# Fitting a minibinder to an NlpE-like protein

A site that mixes hydrophobic and charged side chains poses a chemical problem: a binder must cover the oily surface without cutting charges off from water and leaving them unpaired. The target here, an NlpE-like protein from Flavobacteriales, presents such a mixture across its strands and loops. All structures and binding outcomes are computed, not measured.

Target sequence, possibly a single domain: MIRTFTIIAFILSLNINAQISKCNAGHIGTFELDSEDYGILKIERTENSQIETNESMGFQASYDVVWIDDCHYELRNKKVIKGETRPDSKTTDIMKAEILKIEGSKVFLRLSSNFSDFITDCEITKIK

Starting minibinder, 92 residues: MSAREEVWEKAKELIDILMGGPGSEEAREFRERVERLLSGEVELEVLEKIREFLSDLFSSLMLVALAMKKSQRISIFENALEKIKEILEAGR

This is the structural model for those sequences.
């Protein structure tokens, strides 16, 4: 009797965690953003870092990644690896991303920041 | 570099970010519109306000422009031209 309840409770806990992790497929991997006029932005994200590369523009940068919850992350501490460093960048600048939904390999994002009022929606494609 | 030249350089940076460079018809049209707005005598204090506005706008766009649709980028530039007109009118 008691052992049966324990097994059922464990199974229910696993299901609850799986349902809470609805954005998890967008957390880690290689993604591409196909911009209209600027070529492909390749995005390589790990648990705590992101490297962005745009070969058409000769640009590469890294960020720290901070997950606020399953569907919200922040990019902080931008470091330019290749290309121009902008003198007006601030160490307090934060890009914010919300995963709105995931449909197959497509991850739909809402981007904002703490340094402007601009908000834009885009989609990135998970390559692996 | 003069204050007018600094404003013009900031406007060109904005056009490059929003339109993917100077080659598009939209970019050429926007350059001509900025040139017309700045063609008269403009007091140094007013030019400084325009320069500051453009610099702030450019900094705000650096990270998101790649993700924006072209129609959104054009709308942003139209709004920027209207803001420049407002700054010019307030300084008269």

Each variant makes edits to the best binder so far, called the reference, and is compared with it.

## 1. L63M+V64R

Problem: Does L63M+V64R sacrifice predicted binding strength?

Solution: Yes, a great deal. In the starting design, binder loop residues L63 and V64 both rest against target M95, and L63 also meets target K78 and F115. The variant cannot be placed reliably. A charged arginine may suit this largely hydrophobic spot poorly, but its effect cannot be separated from the methionine's.

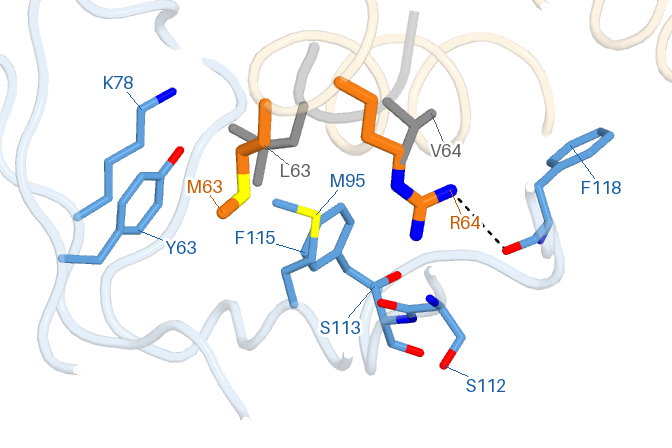
L63M+V64R, with old side chains in gray, new ones in orange, and target residues including K78, M95 and F115 in blue. Dashes in these pictures mark polar contacts in a single prediction; the text follows the consensus of the predictions, so the two can differ.

## 2. F58E+L63F

Problem: Is the F58E+L63F variant predicted to bind worse than the reference?

Solution: No, it is better, and becomes the reference. Binder F63 keeps target M95 and F115 while trading K78 for the strand residues S112 and S113, perhaps because a flat ring fits there better. In helix 3, binder position 58 lets go of target R86. Hydrogen bonds to target Y38 and D88 also disappear. Neither edit can be credited alone.

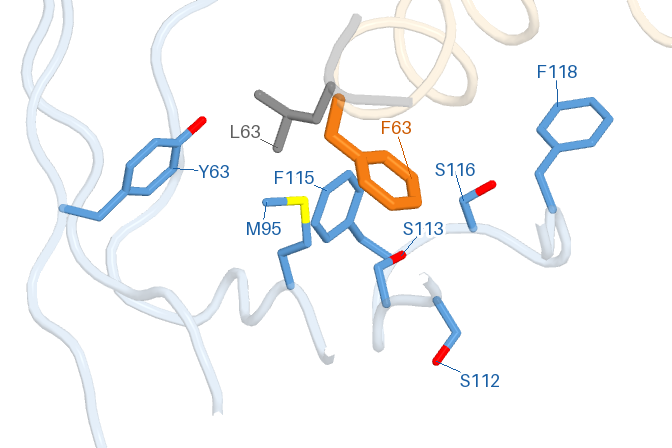
L63F among target M95, S112, S113 and F115.

## 3. A65L+K70R

Problem: How would predicted binding shift if the binder took on A65L+K70R?

Solution: It would probably strengthen greatly, and both edits join the reference. Binder L65 lies against target Y38, which alanine only grazes. In helix 4, binder R70 keeps the backbone hydrogen bond to target E36 and adds a salt bridge to neighboring D37. Better cover for the ring, the new charge pair, or both could explain the gain.

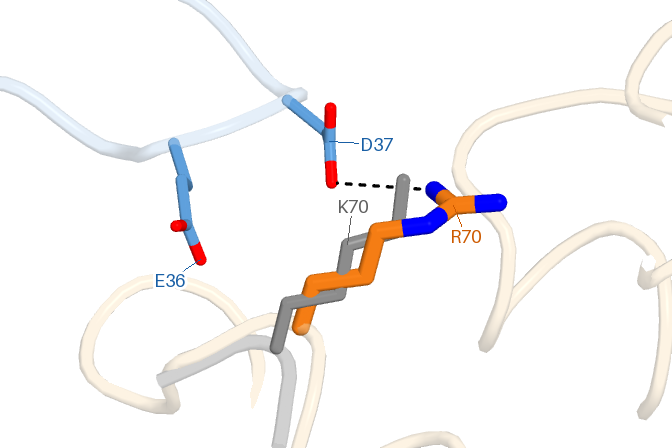
K70R beside target E36 and D37.

## 4. F63G+A67M

Problem: Does F63G+A67M give up binding strength in the prediction?

Solution: Yes, heavily. Binder F63 spans a target patch that includes M95, S113 and F115, which glycine has no side chain to cover. Binder position 67 leaves target C122 for L33, L41 and L111. Those new hydrophobic contacts may fail to repay the missing ring, or methionine may itself crowd the loop.

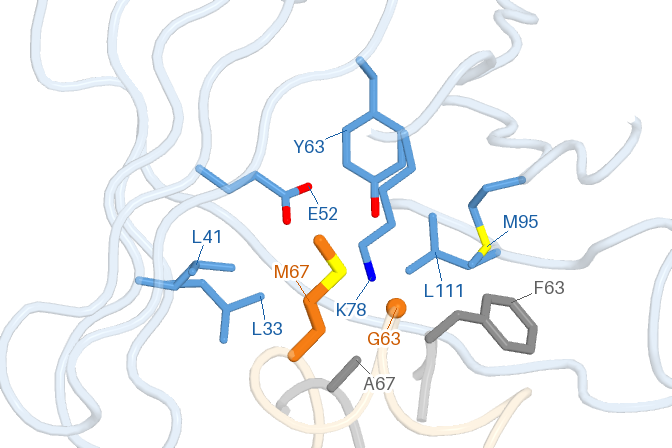
F63G+A67M with target L33, L41, M95 and L111.

## 5. M62K+L66P

Problem: Is M62K+L66P expected to bind the target less well than the reference?

Solution: Yes, it is worse. Binder K62 stays against target R86 and gains a salt bridge to D93 and a hydrogen bond to the D88 backbone. However, binder L66 nestles against target S35, Y38 and L41, whereas proline only skims that region. Binder F63 also loses contacts. The added polar bonds apparently do not offset the poorer packing.

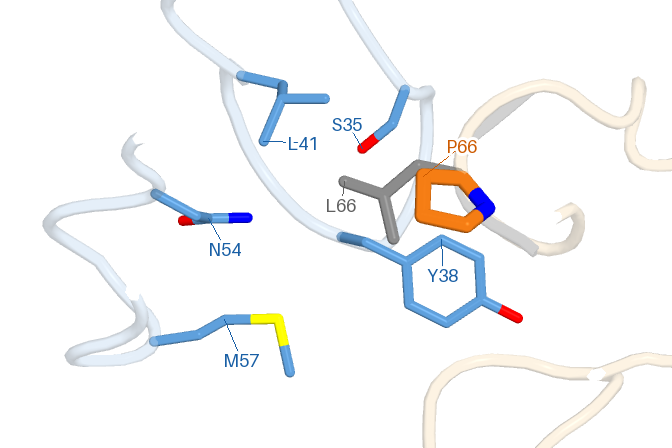
L66P near target S35, Y38 and L41.

## 6. F63E+L65Y

Problem: What would F63E+L65Y do to modelled binding?

Solution: It would likely weaken sharply. Binder E63 forms salt bridges with target K78 and R86 but gives up S112, S113, S116 and F118. Binder Y65 meets target Y38, as leucine does. The contacts suggest that paired charges are a poor replacement for the buried ring, though the tyrosine may contribute.

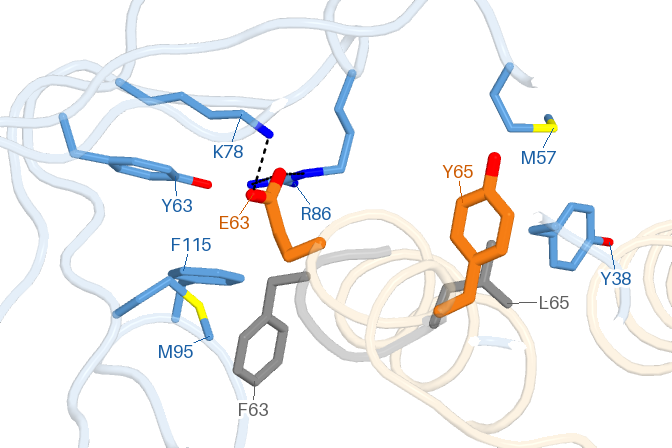
F63E+L65Y with target Y38, K78, R86 and F115.

## 7. G20H+F63V

Problem: Does G20H+F63V cost the binder predicted strength?

Solution: Yes, a large amount. In the reference, binder G20 sits in a loop just within reach of target D37 and Y38, while binder F63 covers the target's M95 and F115 patch. No dependable arrangement emerges for the variant. Valine may be too short for the patch, and histidine may strain a loop shaped around glycine.

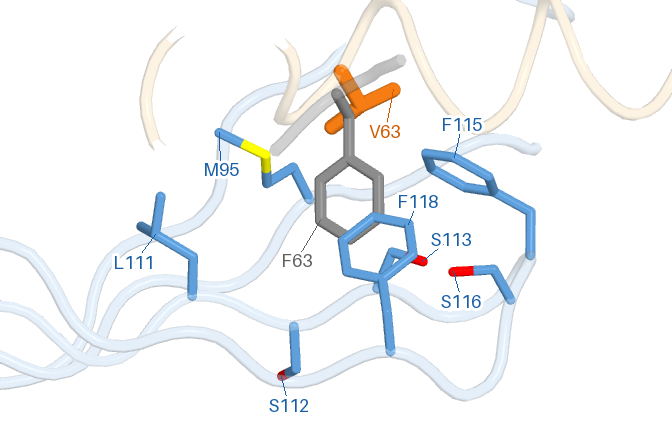
F63V with target M95, S113, F115 and F118.

## 8. L18S+V64L

Problem: Is the L18S+V64L variant a worse predicted binder than the reference?

Solution: No, it is better, and takes over as the reference. Binder L64 retains target L111 and T120 and also reaches F118, a ring that binder M68 regains and F63 releases. In helix 1, binder S18 keeps the backbone hydrogen bond to target Y38. Leucine's longer reach is a plausible cause, although the edits are not tested separately.

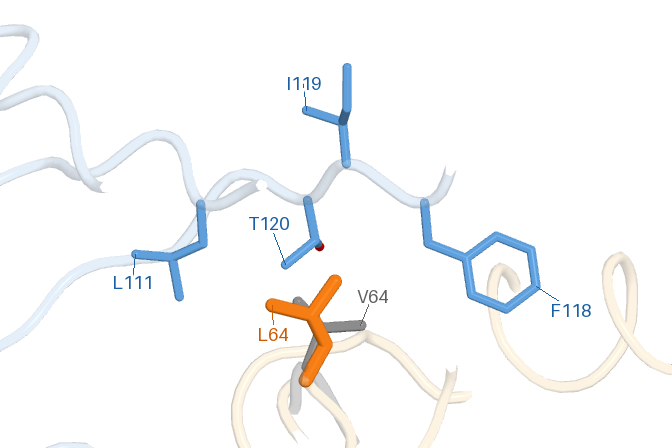
V64L beside target L111, F118 and T120.

## 9. G20L+K69Y

Problem: How would computed binding respond to G20L+K69Y?

Solution: It would likely fall steeply. Binder G20 now makes a backbone hydrogen bond to target Y38, and binder K69 leans on target E36. The variant's placement is too uncertain to show what replaces them. Leucine could distort the glycine loop, while tyrosine removes a positive charge beside an acidic stretch.

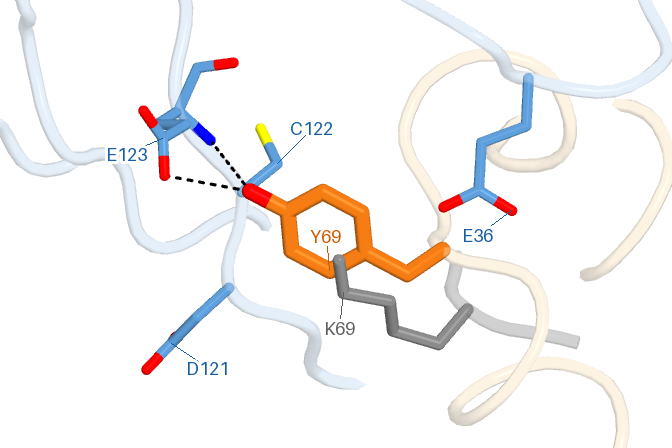
K69Y near target E36, D121 and E123.

## 10. L57A+M68H

Problem: Is predicted binding strength sacrificed with L57A+M68H?

Solution: Yes, severely. Binder L57, in helix 3, and M68, in the following loop, both press against target F118, with M68 also touching target T120. The variant has no trustworthy bound model. Shortening one side chain and making the other more polar plausibly strips hydrophobic cover from that ring.

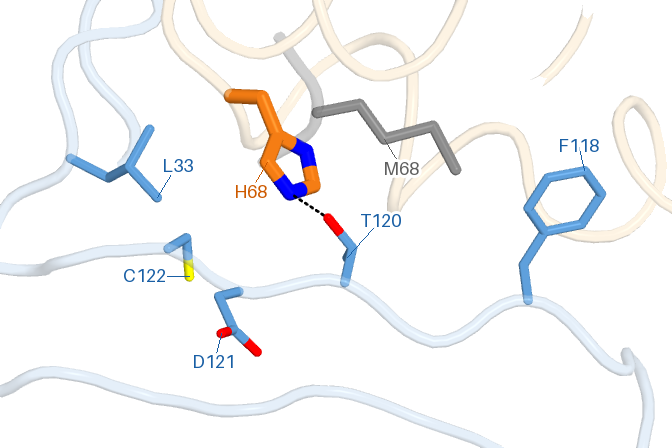
M68H with target F118, T120 and C122.

## 11. S60A+F63D

Problem: Is S60A+F63D modelled as binding worse than the reference?

Solution: Yes, far worse. Binder A60 keeps serine's contact with target F118. Binder D63 pairs with target K78 and R86 but leaves M95 and the nearby serines. The binder also shifts, and its L64 loses target F118. As with glutamate, salt bridges seem unable to stand in for the ring.

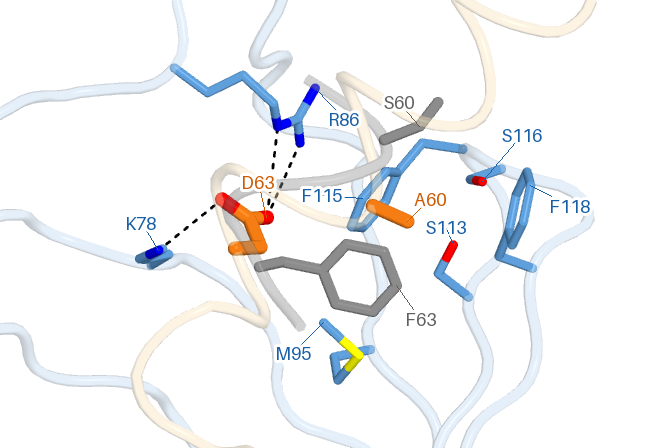
S60A+F63D with target K78, R86, F115 and F118.

## 12. F63L+R73F

Problem: How would predicted binding move with F63L+R73F?

Solution: It would likely weaken greatly. Binder R73, in helix 4, forms a salt bridge with target D37 and both touches and hydrogen-bonds to Y38. A phenylalanine side chain can make neither polar bond, and binder position 63 simultaneously loses its ring beside target F115. Either could matter, since the variant's contacts remain unresolved.

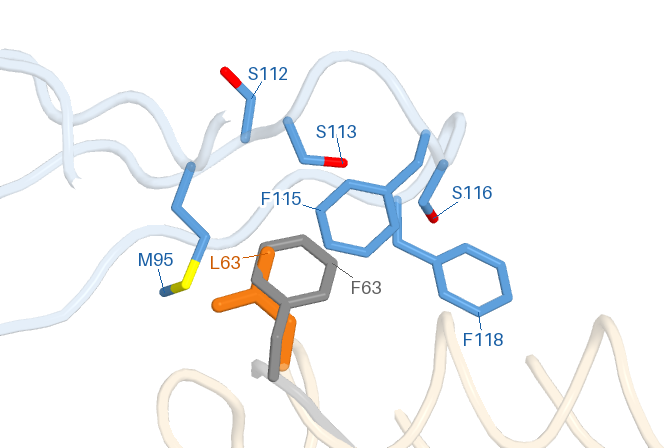
F63L laid onto the earlier design's pose, with target M95, S113 and F115.

## 13. A67L+R73L

Problem: Does A67L+R73L sacrifice computed binding strength?

Solution: Yes, by a wide margin. Binder A67 tucks a methyl group against target C122, where leucine may be too bulky. At binder position 73, leucine cannot reproduce arginine's polar bonds to target D37 and Y38. Both explanations are tentative, because the variant finds no convincing placement.

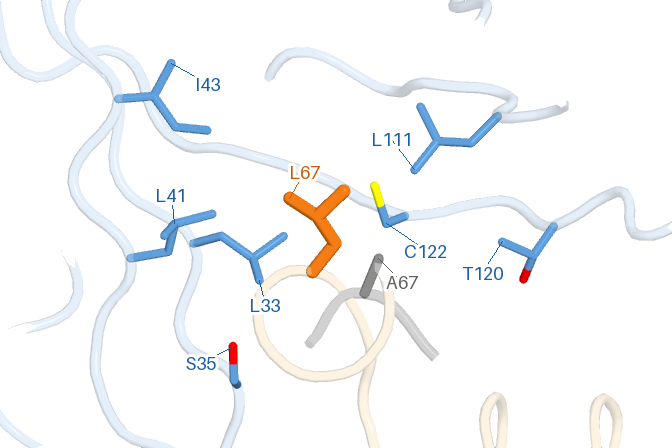
A67L among target L33, L41, L111 and C122.

## 14. L66P+A67S

Problem: Is the L66P+A67S variant expected to be a weaker binder than the reference?

Solution: Yes, much weaker. In the reference, binder L66 fits among target S35, Y38, L41 and N54, and binder A67 meets target C122. How the variant sits is unclear. Proline restricts the backbone and serine brings a hydroxyl into oily surroundings, so either might unsettle the loop.

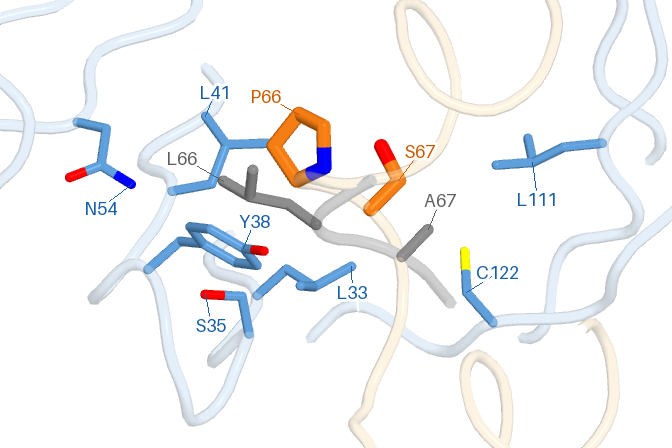
L66P+A67S with target Y38, L41, N54 and C122.

## 15. F63Y+R70F

Problem: How would modelled binding change if the binder adopted F63Y+R70F?

Solution: It would probably drop a long way. Tyrosine keeps the binder's ring at 63 but adds a hydroxyl, which may be hard to accommodate near target M95 and F115. Binder F70 lacks the charge that pairs with target D37. With paired edits and no reliable structure, tyrosine's own effect stays unknown.

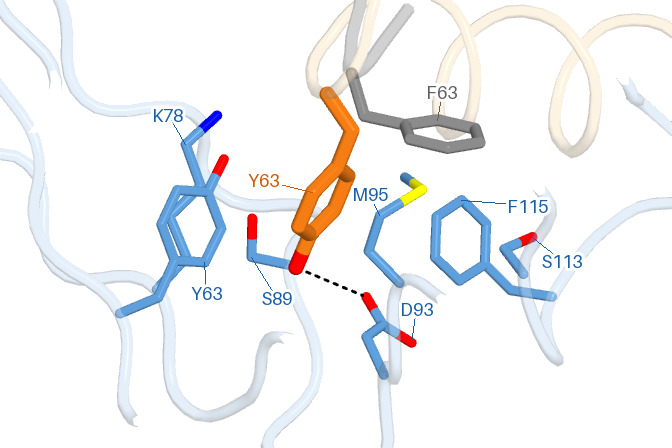
F63Y near target K78, D93, M95 and F115.

## 16. G20M+L65Q

Problem: Does G20M+L65Q forfeit predicted binding strength?

Solution: Yes, the loss is large. Binder M20 and Q65 only brush target Y38, where glycine supplies a backbone hydrogen bond and leucine a close nonpolar contact. Binder I17 also loses its hold on target Y38 and M57. Loosening around this tyrosine is the likely cause.

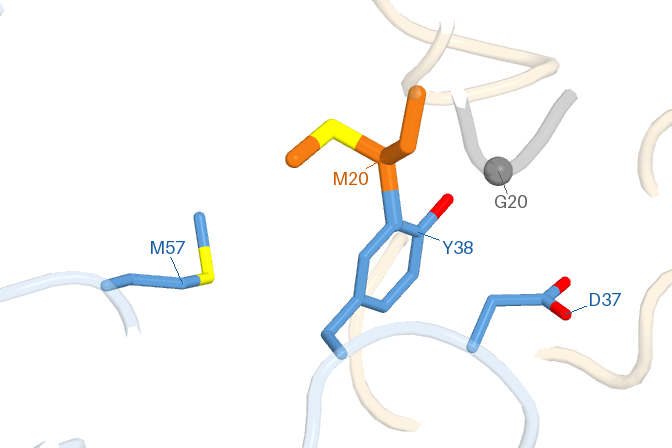
G20M beside target D37, Y38 and M57.

## 17. M19L+R73V

Problem: Is M19L+R73V predicted to be worse at binding than the reference?

Solution: Yes, it is worse. Binder position 19 hardly reaches target Y38 with either side chain. Binder V73 makes no lasting contact, giving up arginine's bonds to target D37 and Y38, and binder M62 slips off target R86. The contacts point toward the missing arginine without proving it responsible.

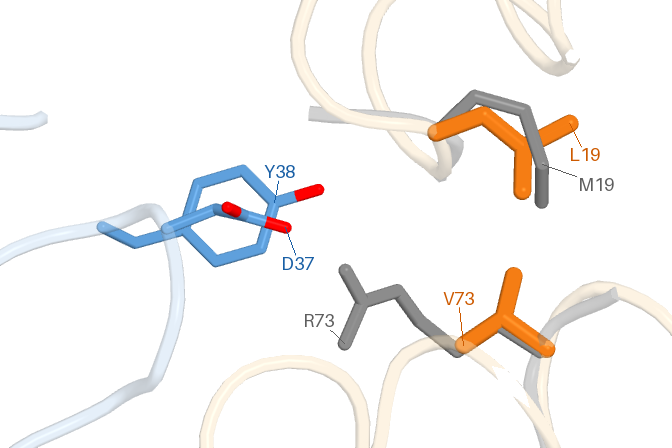
M19L+R73V with target D37 and Y38.

## 18. F63L+R70I

Problem: Which way would F63L+R70I move predicted binding?

Solution: It would likely become far weaker. Leucine replaces the binder ring that lies along target S112, S113 and F115, and isoleucine cannot keep binder R70's salt bridge to target D37. Both losses may count, but the modelled complex is too uncertain to show new contacts.

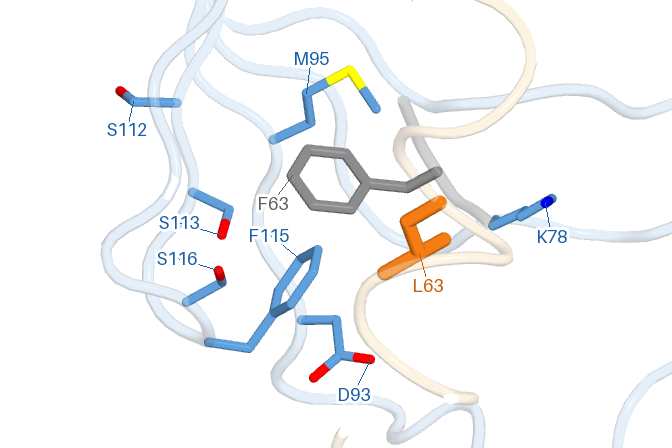
F63L with target M95, S112, S113 and F115.

## 19. A67L+I76W

Problem: Does A67L+I76W sacrifice expected binding strength?

Solution: Yes, a great deal. Binder position 67 exchanges target C122 for L33, and in helix 4, binder W76 loses isoleucine's contact with target F118. New hydrogen bonds to the target backbone appear, but binder S18 releases target Y38 and binder S60 leaves target F118. The added bulk seems to disturb the fit.

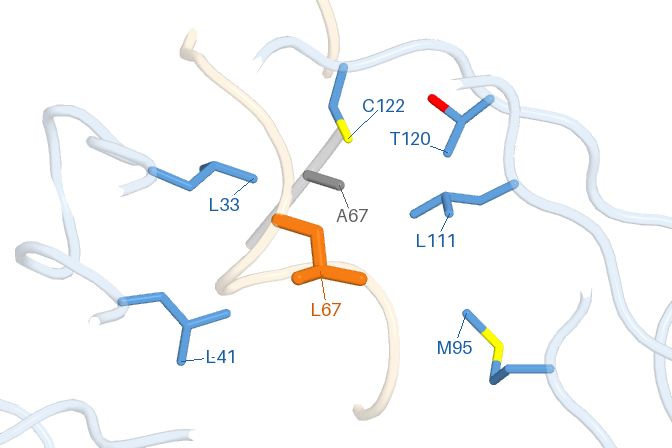
A67L with target L33, L41 and C122.

## What this target wants

The best design is variant 8, which carries L18S+F58E+L63F+V64L+A65L+K70R. It is predicted to bind far better than the start, with a confidently modelled interface.

Final sequence: MSAREEVWEKAKELIDISMGGPGSEEAREFRERVERLLSGEVELEVLEKIREFLSDLESSLMFLLLAMKRSQRISIFENALEKIKEILEAGR

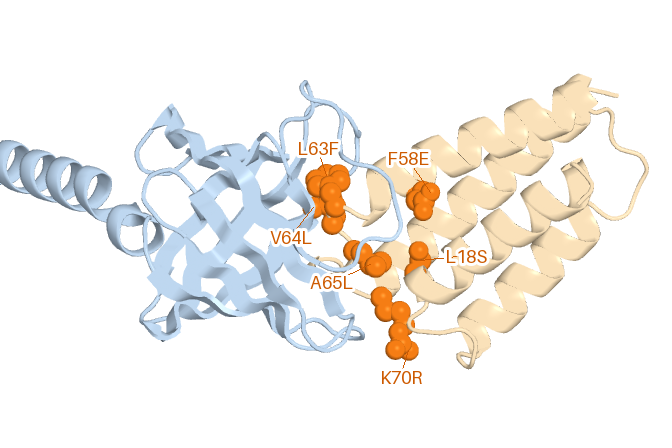
The final complex, with the target in pale blue, the binder in pale orange, and side chains that differ from the start as orange spheres.

The predictions favor a hydrophobic binder loop with closely matched side chain sizes: phenylalanine at 63 against target M95 and F115, leucine at 64 against target L111 and F118, leucines at 65 and 66 against target Y38, and a small alanine at 67 against target C122. Binder L57, M68 and I76 add nonpolar cover around target F118.

Beside this surface, they favor arginines at binder positions 70 and 73 to pair with target D37. Binder I17, S18 and G20 hold target Y38 through backbone hydrogen bonds, with glycine preferred at 20.

Because all edits come in pairs, each single-position preference is an inference. Together, the predictions argue against small or acidic residues at binder position 63, proline at 66, added bulk at 20 or 67, and hydrophobic replacements for either arginine. Variants that gain salt bridges while losing the loop's close packing consistently fare worse.